# Antibody Fv substitutions against a phosphonate transporter

Target, a phosphonate transporter from Pseudomonadota: MSDVERDALPFGIVGFPADTTVQVYNATEARLSGLDRASVMGVPFFEAVAQCMNNFMVAQRFEEEPEIDDIVPYVLTLRMRPTKVRLRLLASPETARRYVLIER

Starting Fv, numbered sequentially along each chain: VH: EVQLQQSGAELVKPGASVKLSCKASGYKFEYALMYWVKQRPGQGPEWIGEIFPYNGNTKFNEKFKSKATLTVDKSSSTAYIQLSSLTSEDSAVYYCSSNFFYNQNPGEGLYWGQGTTLTVSS VL: DVVMTQTPKFLLVSAGDRVTITCKASQSIDKNLAWYQQKPGQSPKLLIYYASDRYTGVPDRFTGSGYGTDFTFTISAVQAEDLAVYFCQQLYSSPYTFGGGTKLEIK

In silico complex, binder last:
């Protein structure tokens, strides 16, 4: 899926390889989070950007499970703005890039 | 313990520039958004803008874009706001505030400095 | 810019009274609204976020409600220590604008 196609989707997309540095941050997530794509690209996702997901429920699953397709109800907070979301965690041993999809 | 320690009060003349500081301790400075707020007496606060210390990226309230410059010094965990071409309208208390992006506990993680009073007077 | 209109500007009440403060947004902000308390000489203190959720350590007498454009902040039984200015902030879109404030005084 191209960047143009990802940017057209109604939900947020974050993509990163094993080292978690952000490679994909679609326009929908940038708009809804209020974080510019330029601010987050190349930044360690769980350590620096999304500390609320740096736990056993999300980040550790990507380290321990070679294959993931699961939906996790979650609360994201940005600028004291908690938002109930559904996170879809995607990982496959056949691809280097993993994904967190954020549906609000 | 997280602390945001702001620099002391400033008395400056119209037309000058001033640089106010906000020193952070107790958290990873480069990983939390730092924003600035202006508050004049008897008025509601105004959001000036923000900076992400990790890469220096900024976003501004358009009203302040030509007035304020935001910078950081990661080695000293200090954020700065520079205000240029000062007028009496710039007299206010200026606050720094820090919050993580996607915070783990929405009922926690918001921190404020004590404020710096700027007085612009001839 | 989203304009936040806060009413009333002033309240003089007795201890134990119920206080209601309103913020109206110029466009829908969903539930992206915070309420602050600022006591004299202090920095703002967050009381309520996401329109209705209390921040850590905030007493139960402080509540918030609302969705869209109309938001209400309530103190169920005012105490002497609640003397402060209260204001809202929308956190929906930049610039993240504040209401004009409500000064609460207690007889």
């Amino acid at each position: 899926m191209s960047d143009v196609e990802r940017d057209a989707l109604p939900f947020g997309i974050v993509g990163f390889p094993a080292d978690t540095t952000v490679q994909v941050y679609n326009a929908t997530e940038a708009r809804l989070s209020g974080l510019d794509r330029a601010s987050v690209m190349g930044v360690p996702f769980f350590e620096a950007v999304a500390q609320c997901m740096n736990n056993f429920m999300v980040a550790q699953r990507f380290e321990e499970e070679p294959e993931i397709d699961d939906i996790v109800p979650y609360v994201l907070t940005l600028r004291m703005r908690p938002t109930k979301v559904r996170l879809r965690l995607l990982a496959s041993p056949e691809t280097a890039r993993r994904y967190v999809l954020i549906e609000r | 313990e997280v602390q945001l320690q702001q620099s002391g009060a400033e008395l400056v003349k119209p037309g000058a520039s001033v640089k106010l500081s906000c020193k952070a301790s107790g958290y990873k400075f480069e990983y939390a958004l730092m924003y600035w707020v202006k508050q004049r007496p008897g008025q509601g606060p105004e959001w000036i803008g923000e900076i992400f210390p990790y890469n220096g990226n900024t976003k501004f309230n358009e009203k302040f874009k030509s007035k304020a410059t935001l910078t950081v010094d990661k080695s000293s965990s200090t954020a700065y706001i520079q205000l240029s071409s000062l007028t009496s309208e710039d007299s206010a208390v200026y606050y720094c505030s820090s919050n993580f992006f996607y915070n783990q506990n929405p009922g926690e993680g918001l921190y404020w400095g004590q404020g710096t009073t700027l007085t612009v007077s001839s | 810019d989203v304009v936040m209109t806060q009413t009333p500007k002033f309240l003089l009440v007795s201890a134990g009274d119920r206080v209601t403060i309103t913020c109206k947004a110029s466009q829908s902000i969903d539930k992206n609204l915070a309420w602050y308390q600022q006591k004299p000489g202090q920095s703002p203190k967050l009381l309520i976020y996401y329109a209705s959720d209390r921040y850590t350590g905030v007493p139960d007498r402080f509540t918030g409600s609302g969705y869209g454009t109309d938001f209400t902040f309530t103190i169920s039984a005012v105490q002497a220590e609640d003397l402060a200015v209260y204001f809202c902030q929308q956190l929906y879109s930049s610039p993240y604008t504040f209401g004009g404030g409500t000064k609460l005084e207690i007889k």

Every structure and outcome here is a computed prediction, not a laboratory measurement.

## Heavy-chain Phe52Leu/Tyr102Arg and light-chain Tyr49Lys

Heavy-chain Phe52 packs against target Val43, and light-chain Tyr49 against target Met80 and Pro82. Heavy-chain Tyr102, in CDR-H3, nestles among target Leu35, Val49, Met53 and Leu76 and hydrogen-bonds to target Tyr25 and Glu29.

This mutant's predicted grip is far looser than before, and it has no reliable placement on the target. Putting charges into largely nonpolar surroundings is a plausible cause, though no single substitution can be blamed. The starting Fv remains the template, the best design so far.

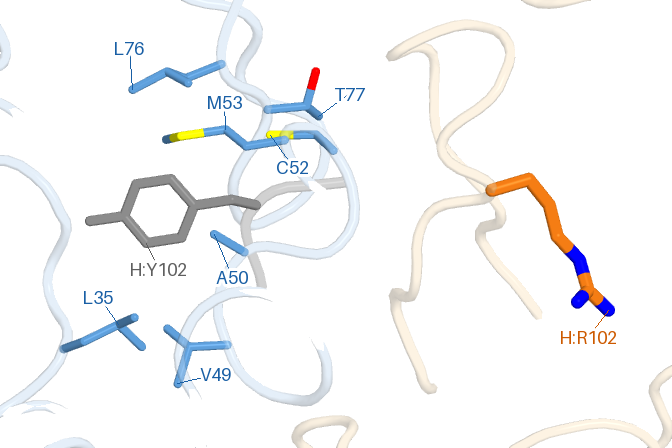
Heavy-chain Tyr102Arg overlaid on the template's pose near target Leu35, Val49, Met53 and Leu76, with the old side chain gray, the new one orange and target residues blue. These views use one predicted model apiece and draw its polar contacts as dashes; the description keeps to bonds found in a majority of the models.

## Heavy-chain Phe101Tyr

Phe101, in CDR-H3, rests on target Leu35 and Val49. Introducing tyrosine lowers predicted affinity and leaves the binding geometry uncertain. The added hydroxyl may be hard to accommodate while this ring faces aliphatic side chains. The template keeps phenylalanine.

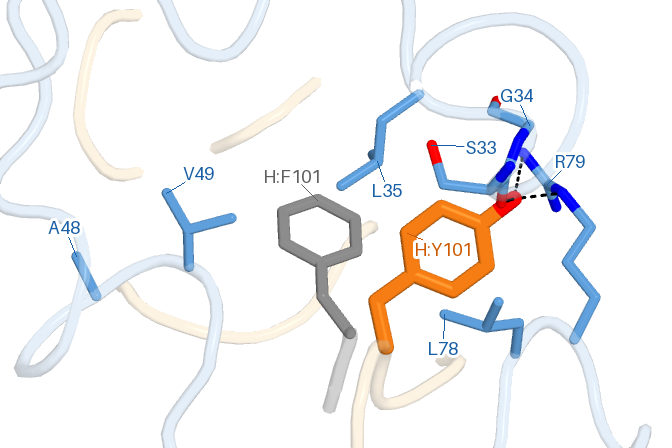
Heavy-chain Phe101Tyr beside target Leu35 and Val49.

## Heavy-chain Asn57Tyr and light-chain Tyr92Ser

Heavy-chain Asn57, in CDR-H2, hydrogen-bonds to target Ser39, while light-chain Tyr92, in CDR-L3, only grazes target Arg81. The pair is computed to bind more tightly and becomes the template.

Tyr57 spreads across target Asp36, Ala38 and Ser39 and hydrogen-bonds to Asp36, whereas Ser92 makes no lasting contact. A broad ring with a polar tip seems suited to this patch, although its effect is not separated from that of Ser92.

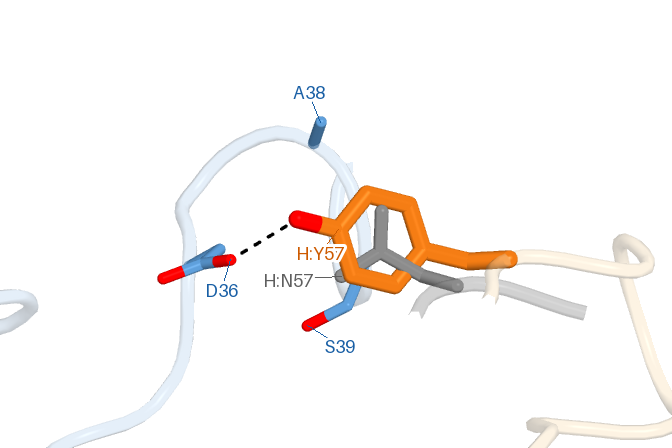
Heavy-chain Asn57Tyr with target Asp36, Ala38 and Ser39.

## Light-chain Ser94Thr

Ser94, in CDR-L3, has no consistent contact with the target. The predicted binding outlook for threonine is negative. Thr94 does not engage the target either, so the contacts offer no explanation. Serine stays.

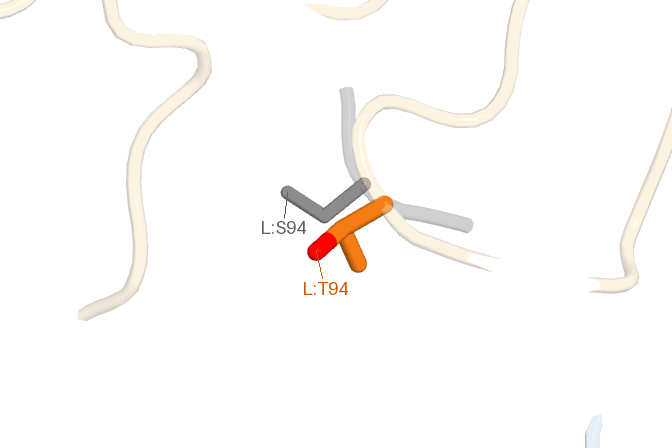
Light-chain Ser94Thr, with no target residue near enough to show.

## Heavy-chain Glu50Arg

Glu50, in CDR-H2, forms a salt bridge with target Arg79. After the substitution, the Fv is expected to show a large loss in affinity, and it finds no dependable pose. Reversing the charge probably turns attraction to Arg79 into repulsion while adding bulk. The template is unchanged.

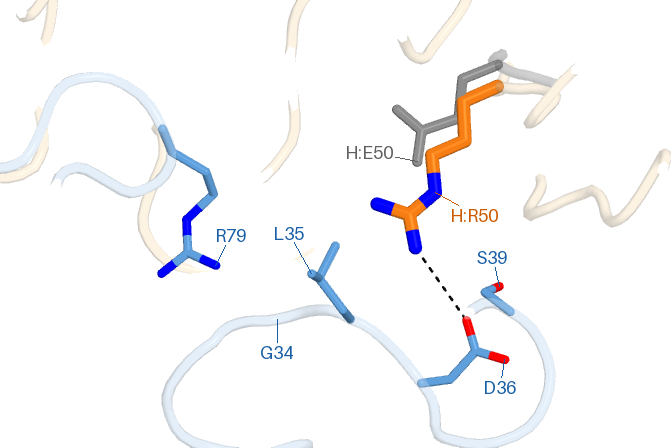
Heavy-chain Glu50Arg near target Leu35, Asp36 and Arg79.

## Heavy-chain Leu33Trp

Leu33, in CDR-H1, just brushes target Arg79. The tryptophan mutant's modelled grip is far tighter than before, making it the new template.

Trp33 packs against target Leu35 and Ser39, suggesting that the large indole fills space leucine left empty. CDR-H3 also rearranges: heavy-chain Phe101 leaves target Leu35 and Val49, and heavy-chain Gln104 reaches target Val75. Light-chain Leu91 gains a backbone hydrogen bond to target Arg81.

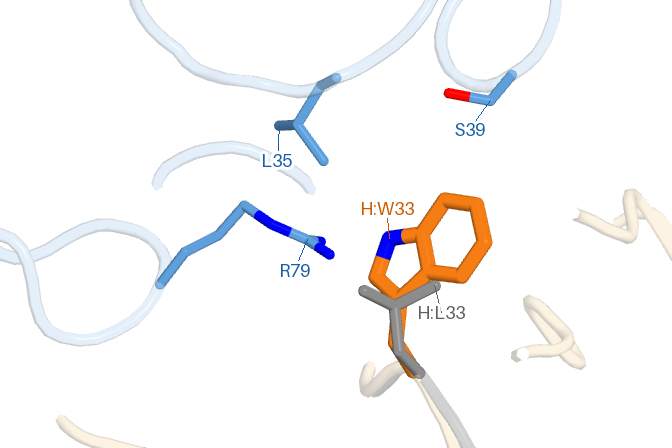
Heavy-chain Leu33Trp with target Leu35, Ser39 and Arg79.

## Heavy-chain Asn99Leu/Phe101Tyr/Pro106Gly

In CDR-H3, Asn99 has no stable target contact, Phe101 now lies on target Thr77 and Leu78, and Pro106 packs on target Thr77 and Pro82. Introducing all three substitutions raises predicted affinity, and they are carried forward.

Leu99 covers target Arg79 and Met80, Tyr101 moves to target Gln51 and Cys52, and Gly106 lets go. Heavy-chain Glu108 now reaches target Thr77 and the Arg79 backbone, while heavy-chain Asn103 and Gln104 lose contacts. Glycine may free the loop to resettle, but the credit belongs to the set. Phe101Tyr, unfavorable earlier, now faces a more polar neighborhood that may suit its hydroxyl.

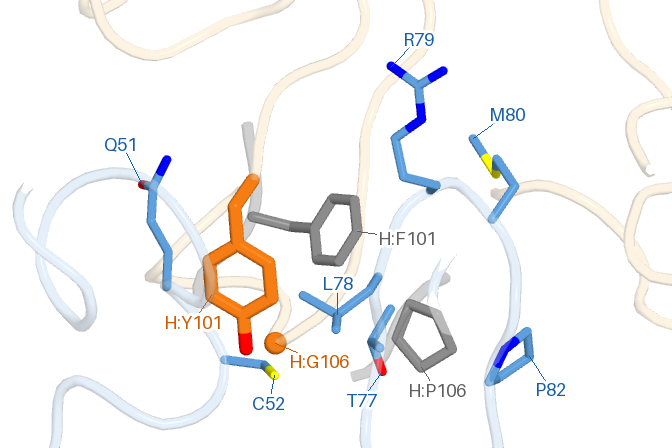
Heavy-chain Phe101Tyr/Pro106Gly with target Gln51, Cys52, Thr77, Leu78 and Pro82.

## Heavy-chain Leu110Ala

Leu110, in CDR-H3, lightly touches target Met80. Weaker binding is computed for alanine, so leucine stays.

Ala110 loses that touch, and packing also disappears between heavy-chain Leu99 and target Arg79, heavy-chain Tyr101 and target Gln51, and heavy-chain Glu108 and target Thr77. Leu110 probably braces the loop, mattering more than its own contact suggests.

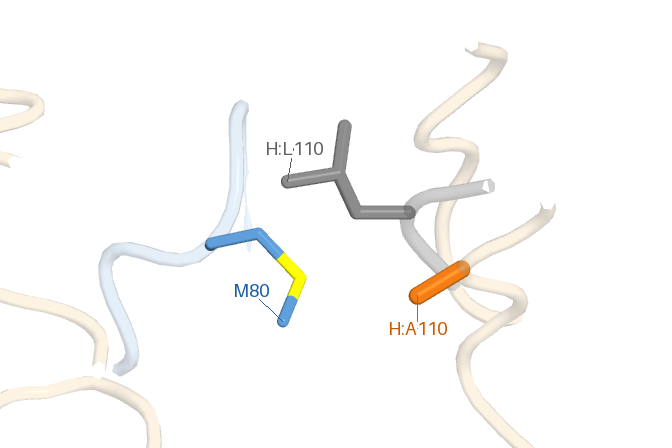
Heavy-chain Leu110Ala beside target Met80.

## Heavy-chain Tyr31Phe/Leu99Phe and light-chain Tyr49Phe

Heavy-chain Tyr31, in CDR-H1, packs on target Glu47 and Ala48, and heavy-chain Leu99 on target Arg79 and Met80. Light-chain Tyr49, a framework residue, covers target Met80 and Pro82. The predicted outlook for this mutant is negative, and the template stands.

Phe31 and Phe49 preserve their packing, and heavy-chain Lys28 gains a salt bridge to target Glu47. However, Phe99 no longer touches target Arg79, and heavy-chain Glu108 loses target Thr77 and Arg79. A disturbed CDR-H3 may outweigh the gains.

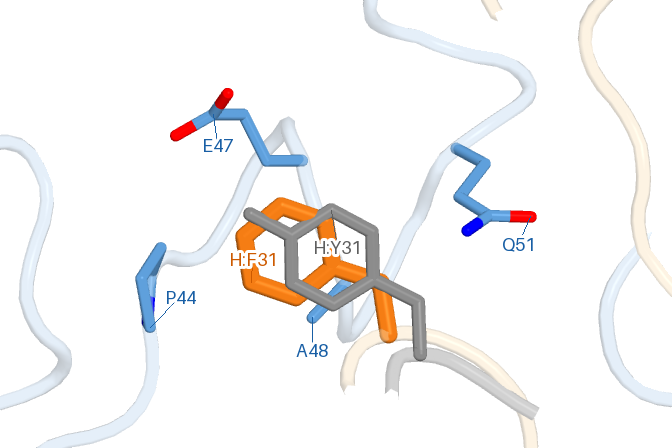
Heavy-chain Tyr31Phe with target Glu47, Ala48 and Gln51.

## Heavy-chain Tyr35Phe/Tyr54Lys

Tyr35, in CDR-H1, skims target Arg79, while Tyr54, in CDR-H2, lies on target Val43 and Pro44. After these substitutions, the Fv is predicted to suffer a large loss in affinity, with no well-defined complex. Lysine is probably a poor replacement for a ring on this nonpolar patch, though the missing hydroxyl at position 35 may also matter. Both tyrosines stay.

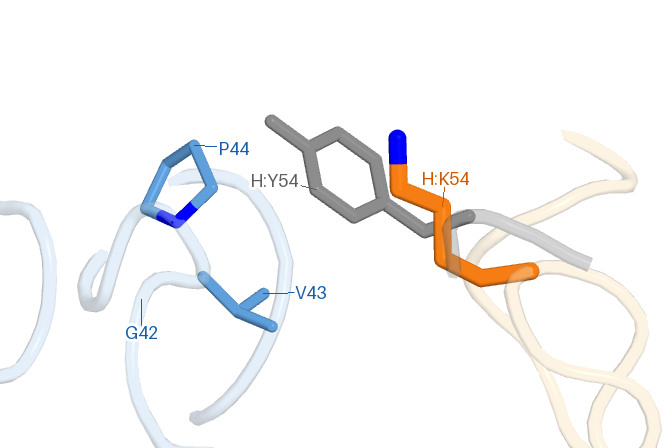
Heavy-chain Tyr54Lys near target Gly42, Val43 and Pro44.

## Heavy-chain Trp33Tyr/Leu99Ser

Trp33 now contacts target Leu35, Ser39 and Arg79, and Leu99 contacts target Arg79 and Met80. This mutant's predicted grip is looser than the template's, so it is set aside.

Tyr33 keeps target Leu35 and hydrogen-bonds to target Ser39, but misses Arg79, and Ser99 has no persistent contact. Together, the smaller side chains appear to give up more packing than a hydrogen bond repays.

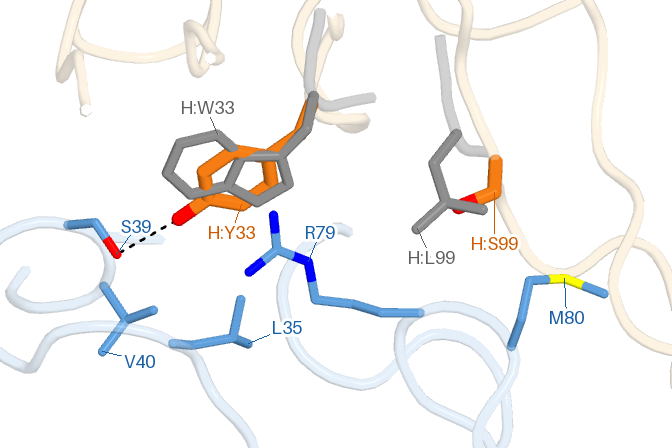
Heavy-chain Trp33Tyr/Leu99Ser with target Leu35, Ser39, Arg79 and Met80.

## Heavy-chain Tyr31Ile/Glu50Ser/Gly109Asp

Tyr31 packs on target Glu47 and Ala48, Glu50 pairs with target Arg79, and Gly109, in CDR-H3, makes no regular contact. Introducing this set leaves predicted affinity about the same, and the template is retained.

Ile31 keeps only target Ala48, and neither Ser50 nor Asp109 engages the target. Light-chain Asn32 gains a hydrogen bond to target Arg81 as light-chain Ser92 loses one, and light-chain Tyr55 meets target Met80. The salt bridge therefore seems dispensable in this combination, perhaps because other contacts compensate.

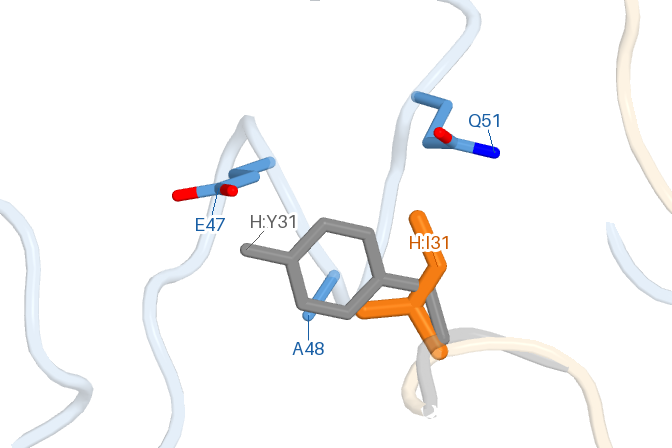
Heavy-chain Tyr31Ile with target Glu47, Ala48 and Gln51.

## Heavy-chain Tyr57Leu/Leu99Trp and light-chain Tyr49Asn

Heavy-chain Tyr57 covers target Asp36, Ala38 and Ser39, while heavy-chain Leu99 and light-chain Tyr49 both touch target Met80. Much weaker binding is computed for this mutant, whose position on the target is unresolved. It removes rings from two patches and may crowd position 99, and any of these could contribute. None is kept.

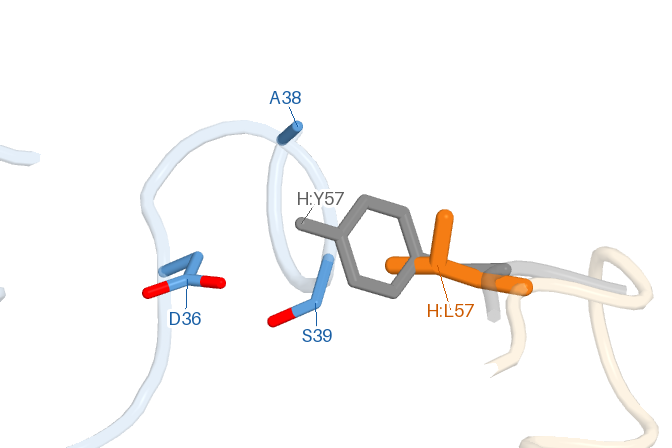
Heavy-chain Tyr57Leu near target Asp36, Ala38 and Ser39.

## Light-chain Asn32Tyr

Asn32, in CDR-L1, packs against target Arg81. The modelled binding outlook for tyrosine is neutral. Tyr32 touches the same arginine and finds no further partner, so the larger side chain apparently adds little. The template keeps asparagine.

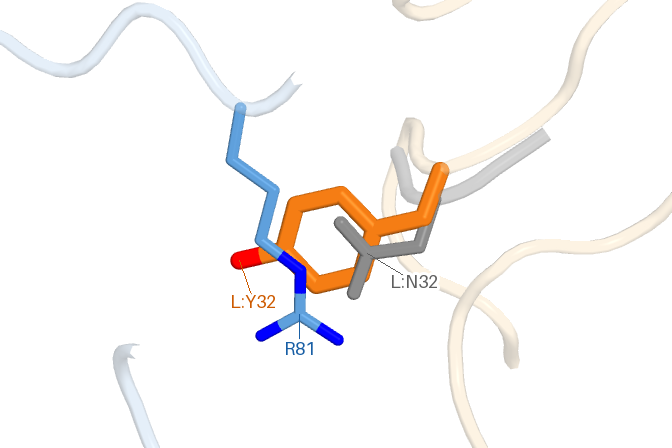
Light-chain Asn32Tyr beside target Arg81.

## Heavy-chain Tyr31Trp/Tyr101Asn

Tyr31 sits on target Glu47 and Ala48, and Tyr101 on target Gln51 and Cys52. After these substitutions, the Fv is expected to fall far below the template in affinity, and both are discarded.

Trp31 preserves its packing and adds a backbone hydrogen bond to target Gln51, but Asn101 only skirts the surface. Heavy-chain Glu108 also loses its bond to target Arg79. The missing ring at position 101 is the likelier cause, though it is not tested alone.

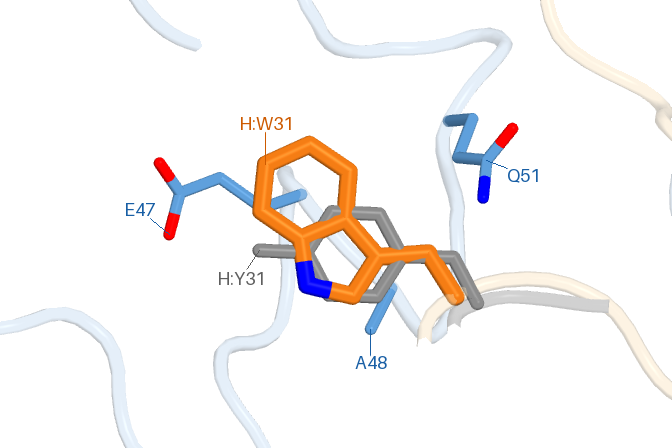
Heavy-chain Tyr31Trp with target Glu47, Ala48 and Gln51.

## Heavy-chain Gly56Asp

Gly56, in CDR-H2, stays clear of the target. The aspartate mutant's predicted grip is about as tight as before. Asp56 also finds no partner, which presumably explains why the charge matters little. Glycine is retained.

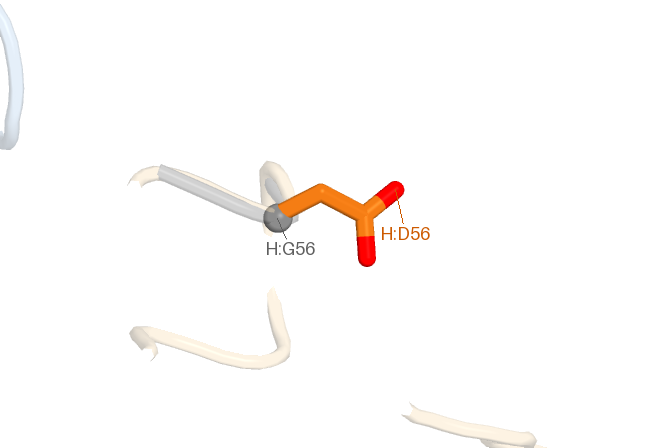
Heavy-chain Gly56Asp, with no target residue close enough to draw.

## Heavy-chain Glu50Gly/Tyr57Asp

Glu50 forms the salt bridge to target Arg79, and Tyr57 packs and hydrogen-bonds at target Asp36. Introducing the pair sharply lowers predicted affinity and leaves no trustworthy pose, so the template stands.

Asp57 would set a negative charge beside target Asp36 while removing the ring. Since an earlier mutant tolerates losing the salt bridge, position 57 is the stronger suspect, although glycine could also destabilize CDR-H2.

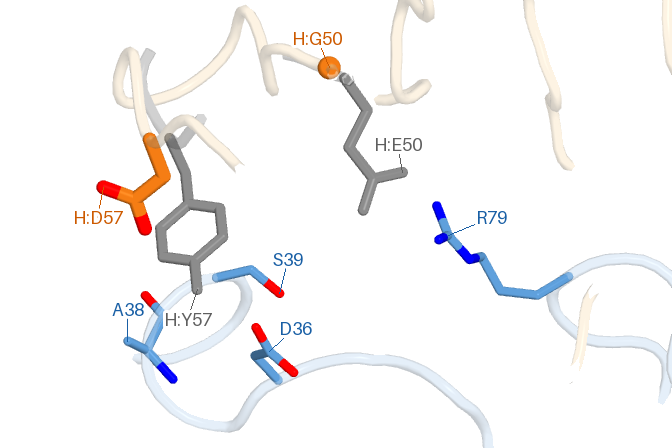
Heavy-chain Glu50Gly/Tyr57Asp overlaid on the template's pose near target Asp36, Ala38, Ser39 and Arg79.

## The resulting Fv and the target's preferences

The best design carries heavy-chain Leu33Trp/Asn57Tyr/Asn99Leu/Phe101Tyr/Pro106Gly and light-chain Tyr92Ser. It is predicted to bind far more tightly than the starting Fv, with a confidently modelled interface.

Its sequence is: VH: EVQLQQSGAELVKPGASVKLSCKASGYKFEYAWMYWVKQRPGQGPEWIGEIFPYNGYTKFNEKFKSKATLTVDKSSSTAYIQLSSLTSEDSAVYYCSSLFYYNQNGGEGLYWGQGTTLTVSS VL: DVVMTQTPKFLLVSAGDRVTITCKASQSIDKNLAWYQQKPGQSPKLLIYYASDRYTGVPDRFTGSGYGTDFTFTISAVQAEDLAVYFCQQLSSSPYTFGGGTKLEIK

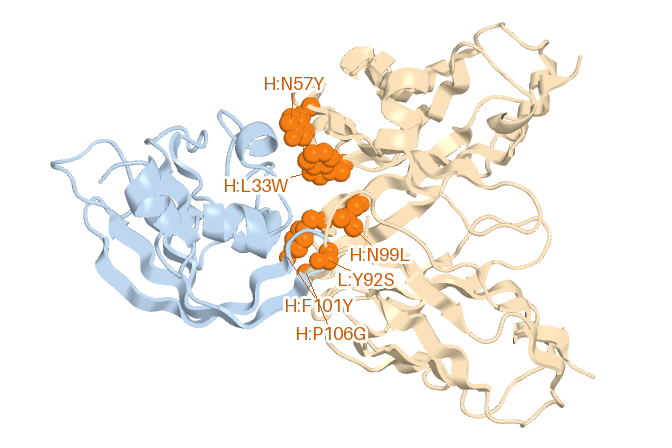
The final complex, with the target pale blue, the Fv pale orange and the side chains that differ from the start as orange spheres.

The predictions favor broad aromatic coverage of the target from Leu35 to Pro44. Tryptophan at heavy-chain position 33, against target Leu35, Ser39 and Arg79, has the clearest individual support. Heavy-chain Tyr57 supplies a ring and a hydrogen bond at target Asp36, which also forms a salt bridge with heavy-chain Lys59. Heavy-chain Phe52 and Tyr54 cover target Val43.

Around target Arg79 to Pro82, the models favor nonpolar packing edged with hydrogen bonds. Heavy-chain Leu99 and light-chain Leu46, Tyr49 and Tyr50 provide the packing, while heavy-chain Glu108 and light-chain Leu91, Ser92 and Tyr96 provide the bonds. Within CDR-H3, they favor tyrosine at position 101 once it can face target Gln51 and Cys52, with Leu110 as a likely support.

The predictions disfavor a positive charge at heavy-chain position 50, opposite target Arg79, and shrinking heavy-chain Leu110. From combined substitutions, they also caution against acid beside target Asp36, replacing contact rings with charged or small polar residues, and making heavy-chain Leu99 much larger or smaller.